Student: The target is the CRISPR type III-B/RAMP module-associated protein Cmr5, from Pseudomonadota: MTTQNLPTMDQERARFALARIEAISKKDAVIQAEVRRYINGLPALIHMNGLGQAMAFYRSKSKGDDKKETSHKLIYDILGLWLCGKDSKGRIFSSSNDLLAAITQSDMQHYMAAQNEAQAVLEWLKKFAVALLATEEAKHE

The starting nanobody, numbered sequentially along its chain, is: DVQLQASGGGSVQAGGSLRLSCVASQNISEFSLVGWYRQVPGSQRERVALIFNDTLFYAGSVEGRFTISRDNAKNSIYLQMNNLKPEDSAVYYCRATRGKSYWGQGTQVTVSS

The two are predicted to dock like this:
Amino acid sequence: MTTQNLPTMDQERARFALARIEAISKKDAVIQAEVRRYINGLPALIHMNGLGQAMAFYRSKSKGDDKKETSHKLIYDILGLWLCGKDSKGRIFSSSNDLLAAITQSDMQHYMAAQNEAQAVLEWLKKFAVALLATEEAKHE
Amino acid sequence: DVQLQASGGGSVQAGGSLRLSCVASQNISEFSLVGWYRQVPGSQRERVALIFNDTLFYAGSVEGRFTISRDNAKNSIYLQMNNLKPEDSAVYYCRATRGKSYWGQGTQVTVSS
Repeated sequence: MTTQNLPTMDQERARFALARIEAISKKDAVIQAEVRRYINGLPALIHMNGLGQAMAFYRSKSKGDDKKETSHKLIYDILGLWLCGKDSKGRIFSSSNDLLAAITQSDMQHYMAAQNEAQAVLEWLKKFAVALLATEEAKHE
Repeated sequence: DVQLQASGGGSVQAGGSLRLSCVASQNISEFSLVGWYRQVPGSQRERVALIFNDTLFYAGSVEGRFTISRDNAKNSIYLQMNNLKPEDSAVYYCRATRGKSYWGQGTQVTVSS
């Protein structure tokens, strides 16, 4: 029996995911469709290649220019906020606010914990992305 | 195509209650997400409440005062709004999602002090 007024870890993941996807839902439909597509594929990418390789790929696709917003950067930053953020309920890393830097400095125990937590929060991100984000649907006029 | 018809808005004094209804033209049990949003002129639509796979999510400003529910037999989505405040005044839109989002036409809620 949980104490009253204390959400479970899974409830914290859901609240976080809803807030992040809602912010994306206010962006251009192209970005929404890209994020929806990429989030749907990310759990498999992490499973096949590991968290480190998946995040290095996303970092490489973000172009590194903070004046430009890309769908890969948005997803990279969401996972960074969850796993590294000082106020995050899903925090695994305290060594850096940059996710890839934190991953490369981690020991195997923290790395595996982060990979498991990334998969858990991605389940909610994926569900909300499918439910709330636009698809690349063409309207013929 | 799915049609959503929102109703139940109106004028009420602060502290009052209203119950919004949204009737769908197709079986709402097939929708993974149903909800209510609101919009004040000049602002973006914002979430008020959602039901997603039997989990309820509320905006912080309405938690404890509003209750979302659905009745699959009546193809209806409800929002019970209690202890209404002037800042709750807005056009309220229902939403239902099944691969694509469908929106109601809106119903005006006006809360006077």

Tutor: Every structure and binding outcome here comes from prediction rather than measurement.

Student: What does p.Leu50Pro + p.Thr97Ile do to the nanobody?

Tutor: It is computed to be strongly unfavorable. At the start, Leu50 in CDR2 rests against target Leu18, and Thr97 in CDR3 against target Ala131. The variant cannot be placed reliably on Cmr5. Proline may distort the backbone, though its effect is not separated from isoleucine's.

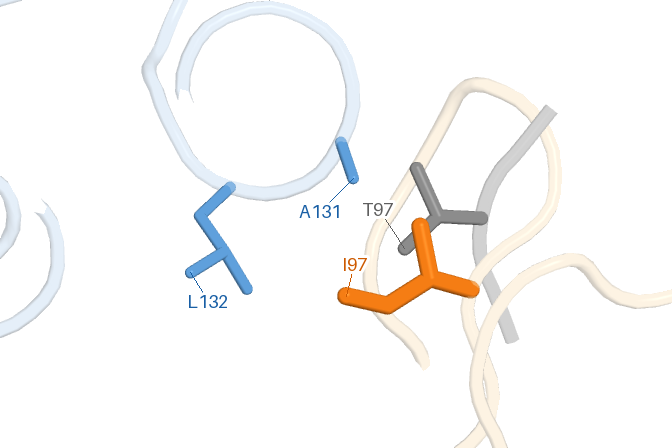
The site of p.Thr97Ile, with the old side chain gray, the new one orange, and target Ala131 and Leu132 blue. In every panel, a dashed line is a polar contact in that particular model; some don't hold up in repeat predictions, and the text doesn't count them.

Student: And p.Leu33Pro + p.Phe52Leu + p.Arg95Tyr + p.Gly99Ala?

Tutor: This set is also computed to be very unfavorable, with no dependable binding mode. In the starting binder, Leu33 in CDR1 meets target Leu132, and Phe52 in CDR2 lies against target Trp124, Lys127, Phe128 and Ala131. Arg95 and Gly99 in CDR3 only graze target Leu132 and Arg36, respectively. Disturbing the hydrophobic contacts is a plausible cause.

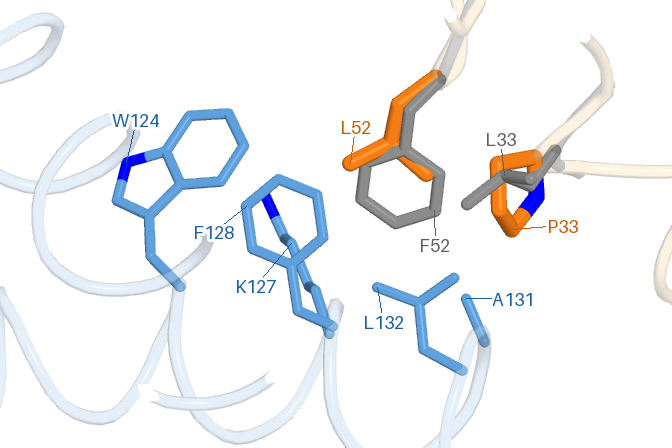
Substitutions p.Phe52Leu + p.Leu33Pro, overlaid on the earlier pose, with target Trp124, Phe128 and Leu132.

Student: What about p.Leu50Phe + p.Gly99Phe?

Tutor: The pair is computed to be highly unfavorable, and no convincing complex emerges. A rigid ring may fit target Leu18 less well than leucine, or crowd the space beside target Arg36. The starting design remains the running best.

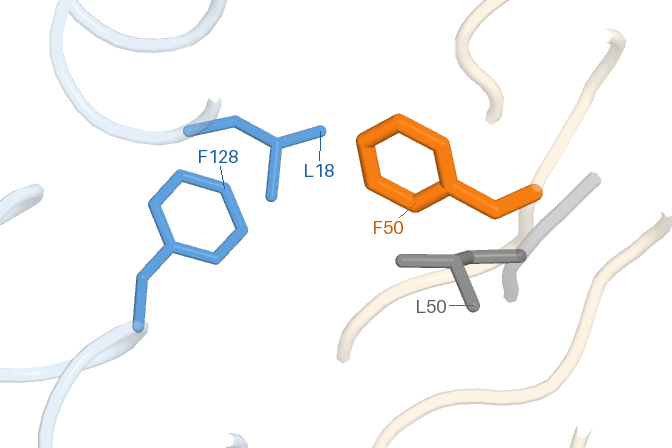
Substitution p.Leu50Phe beside target Leu18 and Phe128.

Student: How does p.Leu56Pro + p.Lys100Arg fare?

Tutor: It is computed to be favorable and becomes the running best. Neither position 56 in CDR2 nor position 100 in CDR3 touches the target consistently, before or after, so the contacts do not explain the gain.

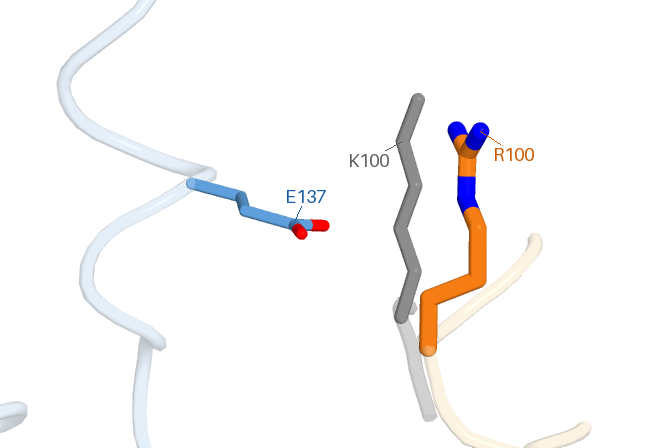
Substitution p.Lys100Arg, shown with target Glu137.

Student: What follows from p.Asn53Glu + p.Thr55Met?

Tutor: Together they are computed to be favorable, and both carry forward. Neither of the old CDR2 residues engages the target. Now Glu53 forms a salt bridge with target Lys127, while Met55 lays its flexible, nonpolar side chain against target Trp124. Longer reach and matching chemistry probably help, though either substitution could supply most of the benefit.

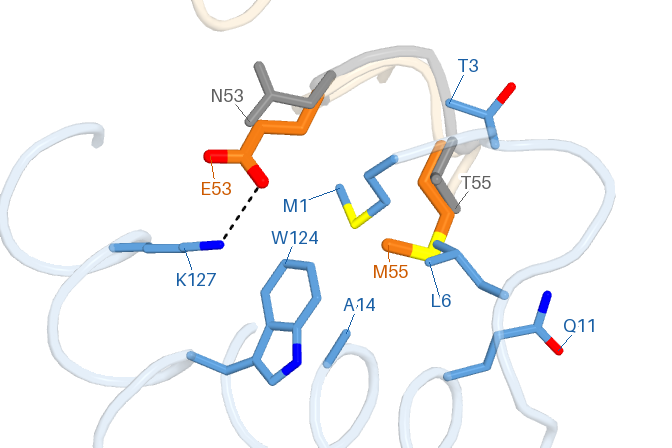
Substitutions p.Asn53Glu + p.Thr55Met among target residues including Gln11, Trp124 and Lys127.

Student: And p.Ser32Glu + p.Asp54Gly + p.Met55Asn + p.Thr97Ile?

Tutor: That variant is computed to be about neutral, so it is not kept. Binder positions 32 and 54 stay out of contact. Asn55 only brushes target Trp124, where methionine sits snugly. Thr97 by now just skims target Ala131, and isoleucine skims both it and target Leu132. Small effects may be cancelling.

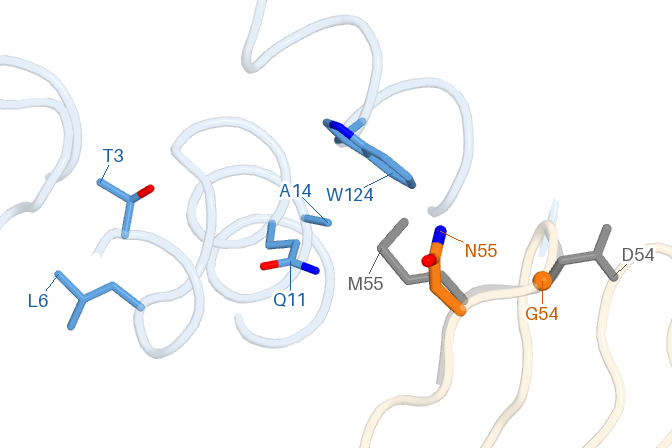
Substitutions p.Asp54Gly + p.Met55Asn with target residues including Gln11, Ala14 and Trp124.

Student: What happens with p.Leu33Arg + p.Leu50Phe?

Tutor: They are computed to be unfavorable by a wide margin. Arg33 hardly reaches target Ala131 and Leu132, suggesting that a charged group is a poor substitute for leucine on this nonpolar patch. Phe50 still meets target Leu18, but the binder shifts. Its framework Arg47 no longer lies against target Leu18 and Glu22, and its Phe52 loses target Trp124, although its Glu53 gains that contact.

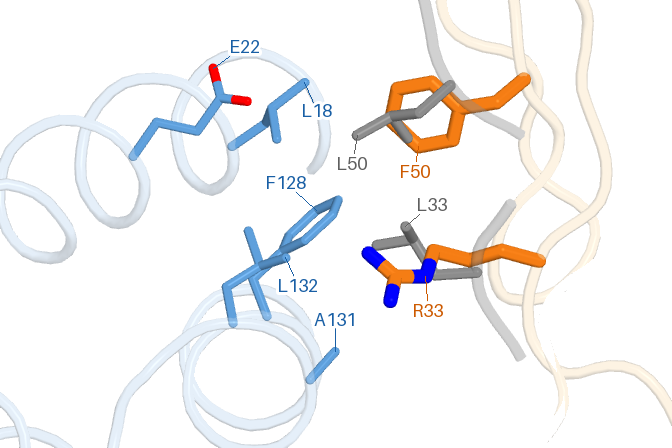
Substitutions p.Leu33Arg + p.Leu50Phe with target Leu18, Glu22, Phe128, Ala131 and Leu132.

Student: What about p.Asp54Leu + p.Phe57Asp?

Tutor: This is computed to be strongly unfavorable, leaving the binder's placement uncertain. In the running best, Asp54 has no lasting partner, whereas Phe57 in CDR2 covers target Ala14, Arg15, Leu18 and Phe128. Aspartate is small and costly to bury, so losing the ring is the likelier cause.

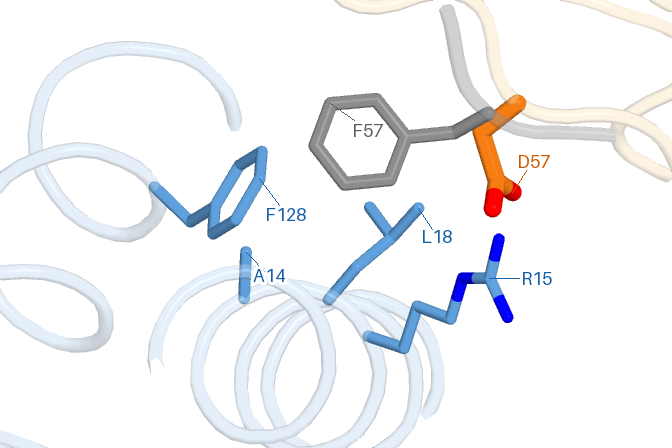
Substitution p.Phe57Asp with target Ala14, Arg15, Leu18 and Phe128.

Student: And p.Ser32Glu + p.Asp54Gly on their own?

Tutor: They are computed to be essentially neutral, and the running best stands. Position 32 in CDR1 and position 54 in CDR2 form no stable contact with the target in either version, which may be why they tolerate these changes in charge.

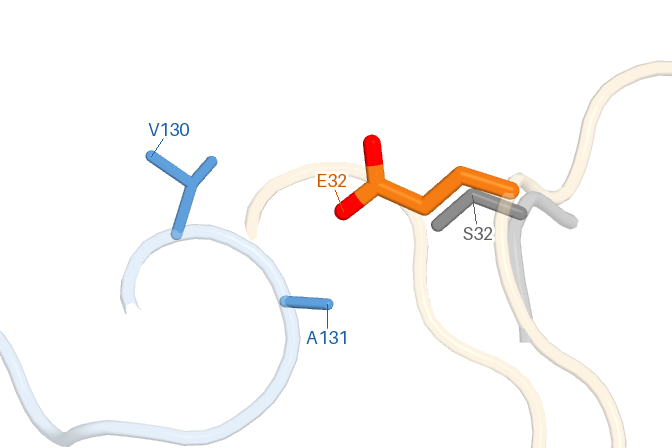
Substitution p.Ser32Glu, shown with target Val130 and Ala131.

Student: How does p.Leu33Gln + p.Leu50Met compare?

Tutor: It is computed to be very unfavorable. Met50 keeps target Leu18 and also reaches target Phe128, but polar Gln33 retains only a trace of leucine's contact with target Leu132. That loss may dominate, or methionine may fit poorly despite its added reach.

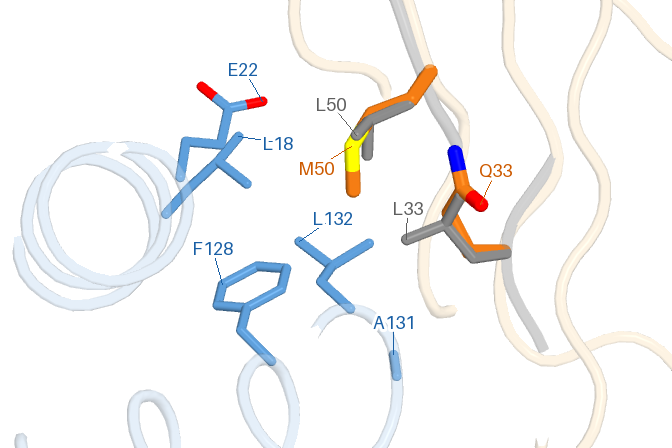
Substitutions p.Leu33Gln + p.Leu50Met with target residues including Leu18, Phe128 and Leu132.

Student: What does p.Asp54Arg + p.Arg95Met do?

Tutor: The pair is computed to be unfavorable, though less severely. Binder position 54 remains unengaged, and Met95 loses arginine's faint touch on target Leu132. So small a contact change does not clearly account for the result.

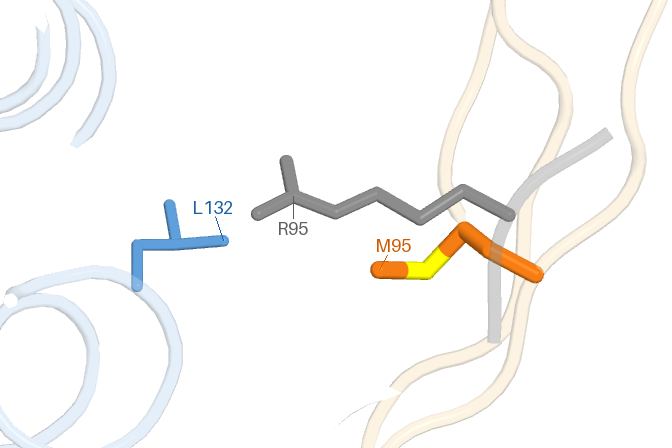
Substitution p.Arg95Met, shown with target Leu132.

Student: And p.Ile28Ala + p.Asp54Gly + p.Pro56Leu + p.Thr97Val?

Tutor: This combination is computed to be favorable and becomes the running best, with Leu56 restored. Valine swaps threonine's hydroxyl for a methyl group, firming up a marginal contact with nonpolar target Ala131. Binder Glu53 also settles against target Trp124. Positions 28, 54 and 56 lack regular contacts before and after, so Val97 is a plausible contributor, but no variant isolates it.

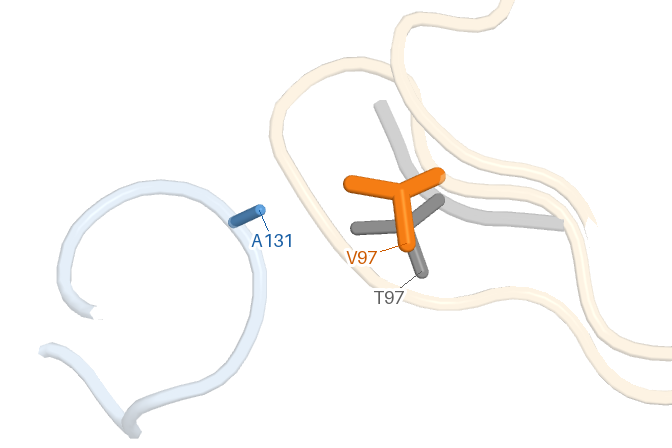
Substitution p.Thr97Val beside target Ala131.

Student: What comes of p.Phe57Ser + p.Arg100Leu?

Tutor: The effect is computed to be highly unfavorable. Of the broad patch that Phe57 covers, little Ser57 only grazes target Leu18. Leu100 drops arginine's slight contact with target Glu141. Binder Glu53 and Met55 both lose target Trp124, and Met55 also leaves target Gln11 for target Phe128. The ring may therefore help position its neighbors as well as bury surface.

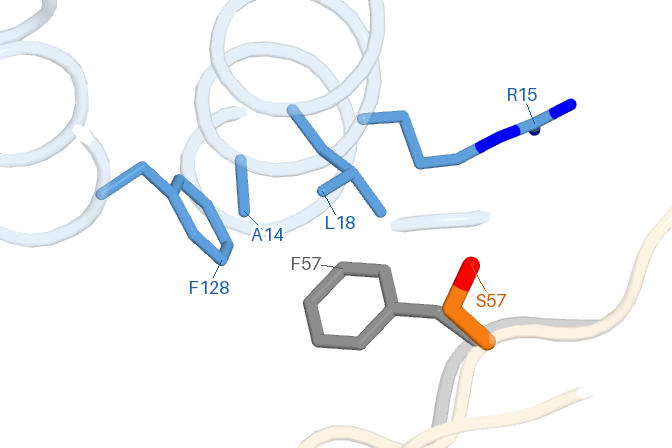
Substitution p.Phe57Ser with target Ala14, Arg15, Leu18 and Phe128.

Student: How about p.Leu50Val + p.Glu53Met?

Tutor: That is computed to be strongly unfavorable. The shorter Val50 no longer holds target Leu18. Met53 still lies along target Lys127, but cannot form the salt bridge and loses target Trp124. Binder Val97 also comes away from target Ala131. Lost reach and lost charge may both matter.

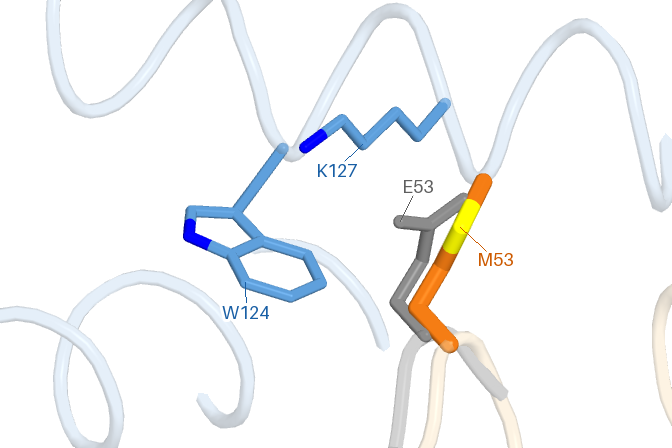
Substitution p.Glu53Met with target Trp124 and Lys127.

Student: And p.Leu50Phe + p.Glu53Trp?

Tutor: These too are computed to be very unfavorable, and the complex is too uncertain to assign new contacts. Tryptophan cannot replace glutamate's charge pairing with target Lys127, and phenylalanine may again be awkward beside target Leu18.

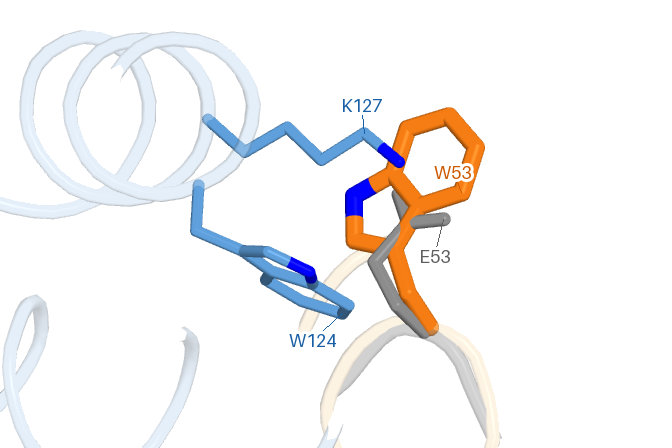
Substitution p.Glu53Trp with target Trp124 and Lys127.

Student: What about p.Leu33Phe + p.Phe52Asn + p.Glu53Leu + p.Phe57Met?

Tutor: The set is computed to be heavily unfavorable, with no trustworthy docking. It removes the rings that meet target Phe128 and the charge that pairs with target Lys127, while adding bulk by target Leu132. The blame cannot be divided among them.

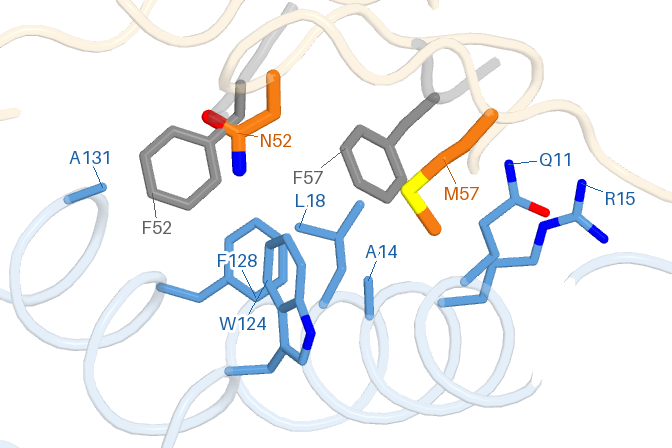
Substitutions p.Phe52Asn + p.Phe57Met with target residues including Leu18, Trp124 and Phe128.

Student: How does p.Leu50His + p.Phe52Val fare?

Tutor: It is computed to be sharply unfavorable. The more polar His50 merely brushes target Leu18 and Glu22, in place of leucine's close fit to Leu18. Val52 keeps target Phe128 but gives up target Trp124, Lys127 and Ala131. Both probably leave hydrophobic surface less well covered.

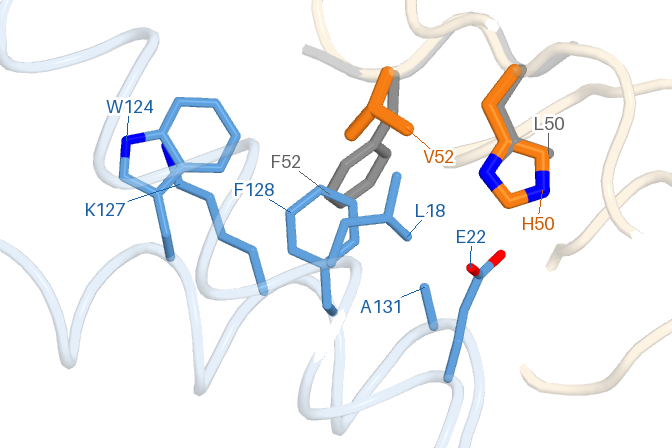
Substitutions p.Leu50His + p.Phe52Val with target Leu18, Glu22, Trp124, Lys127, Phe128 and Ala131.

Student: Which design is best overall?

Tutor: The one carrying p.Ile28Ala + p.Asn53Glu + p.Asp54Gly + p.Thr55Met + p.Thr97Val + p.Lys100Arg. It is computed to be far more favorable than the start, with a confidently predicted interface. Its sequence is: DVQLQASGGGSVQAGGSLRLSCVASQNASEFSLVGWYRQVPGSQRERVALIFEGMLFYAGSVEGRFTISRDNAKNSIYLQMNNLKPEDSAVYYCRAVRGRSYWGQGTQVTVSS

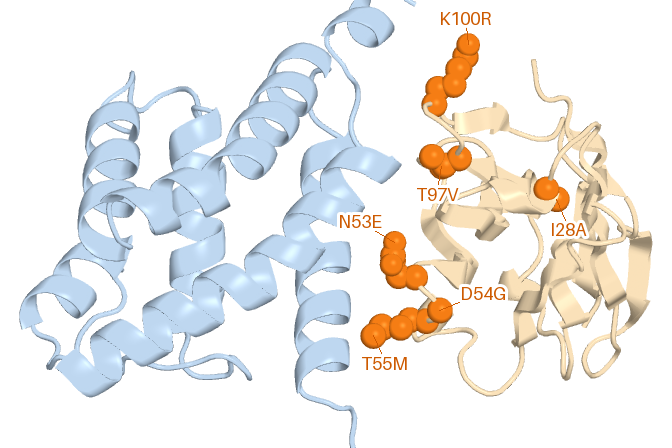
The whole final complex, with the target pale blue, the binder pale orange, and side chains that differ from the start as orange spheres.

Student: What does this target want from a binder?

Tutor: The predictions favor hydrophobic cover for its helical face, with complementary charges alongside. On the binder, that means aromatic Phe52 and Phe57 around target Phe128, Leu50 against target Leu18, and Leu33 against target Leu132. Binder Arg47 and Glu53 pair with target Glu22 and Lys127, respectively. Nonpolar Met55, by target Gln11 and Trp124, and Val97, by target Ala131, accompany gains, though their individual worth is less certain.

The predictions argue against shrinking either ring, putting proline or polar residues at 33 or 50, resizing Leu50, or removing the charge at 53. Those warnings all come from combined substitutions, but every variant that alters binder Leu33, Leu50, Phe52 or Phe57 is computed to be strongly unfavorable.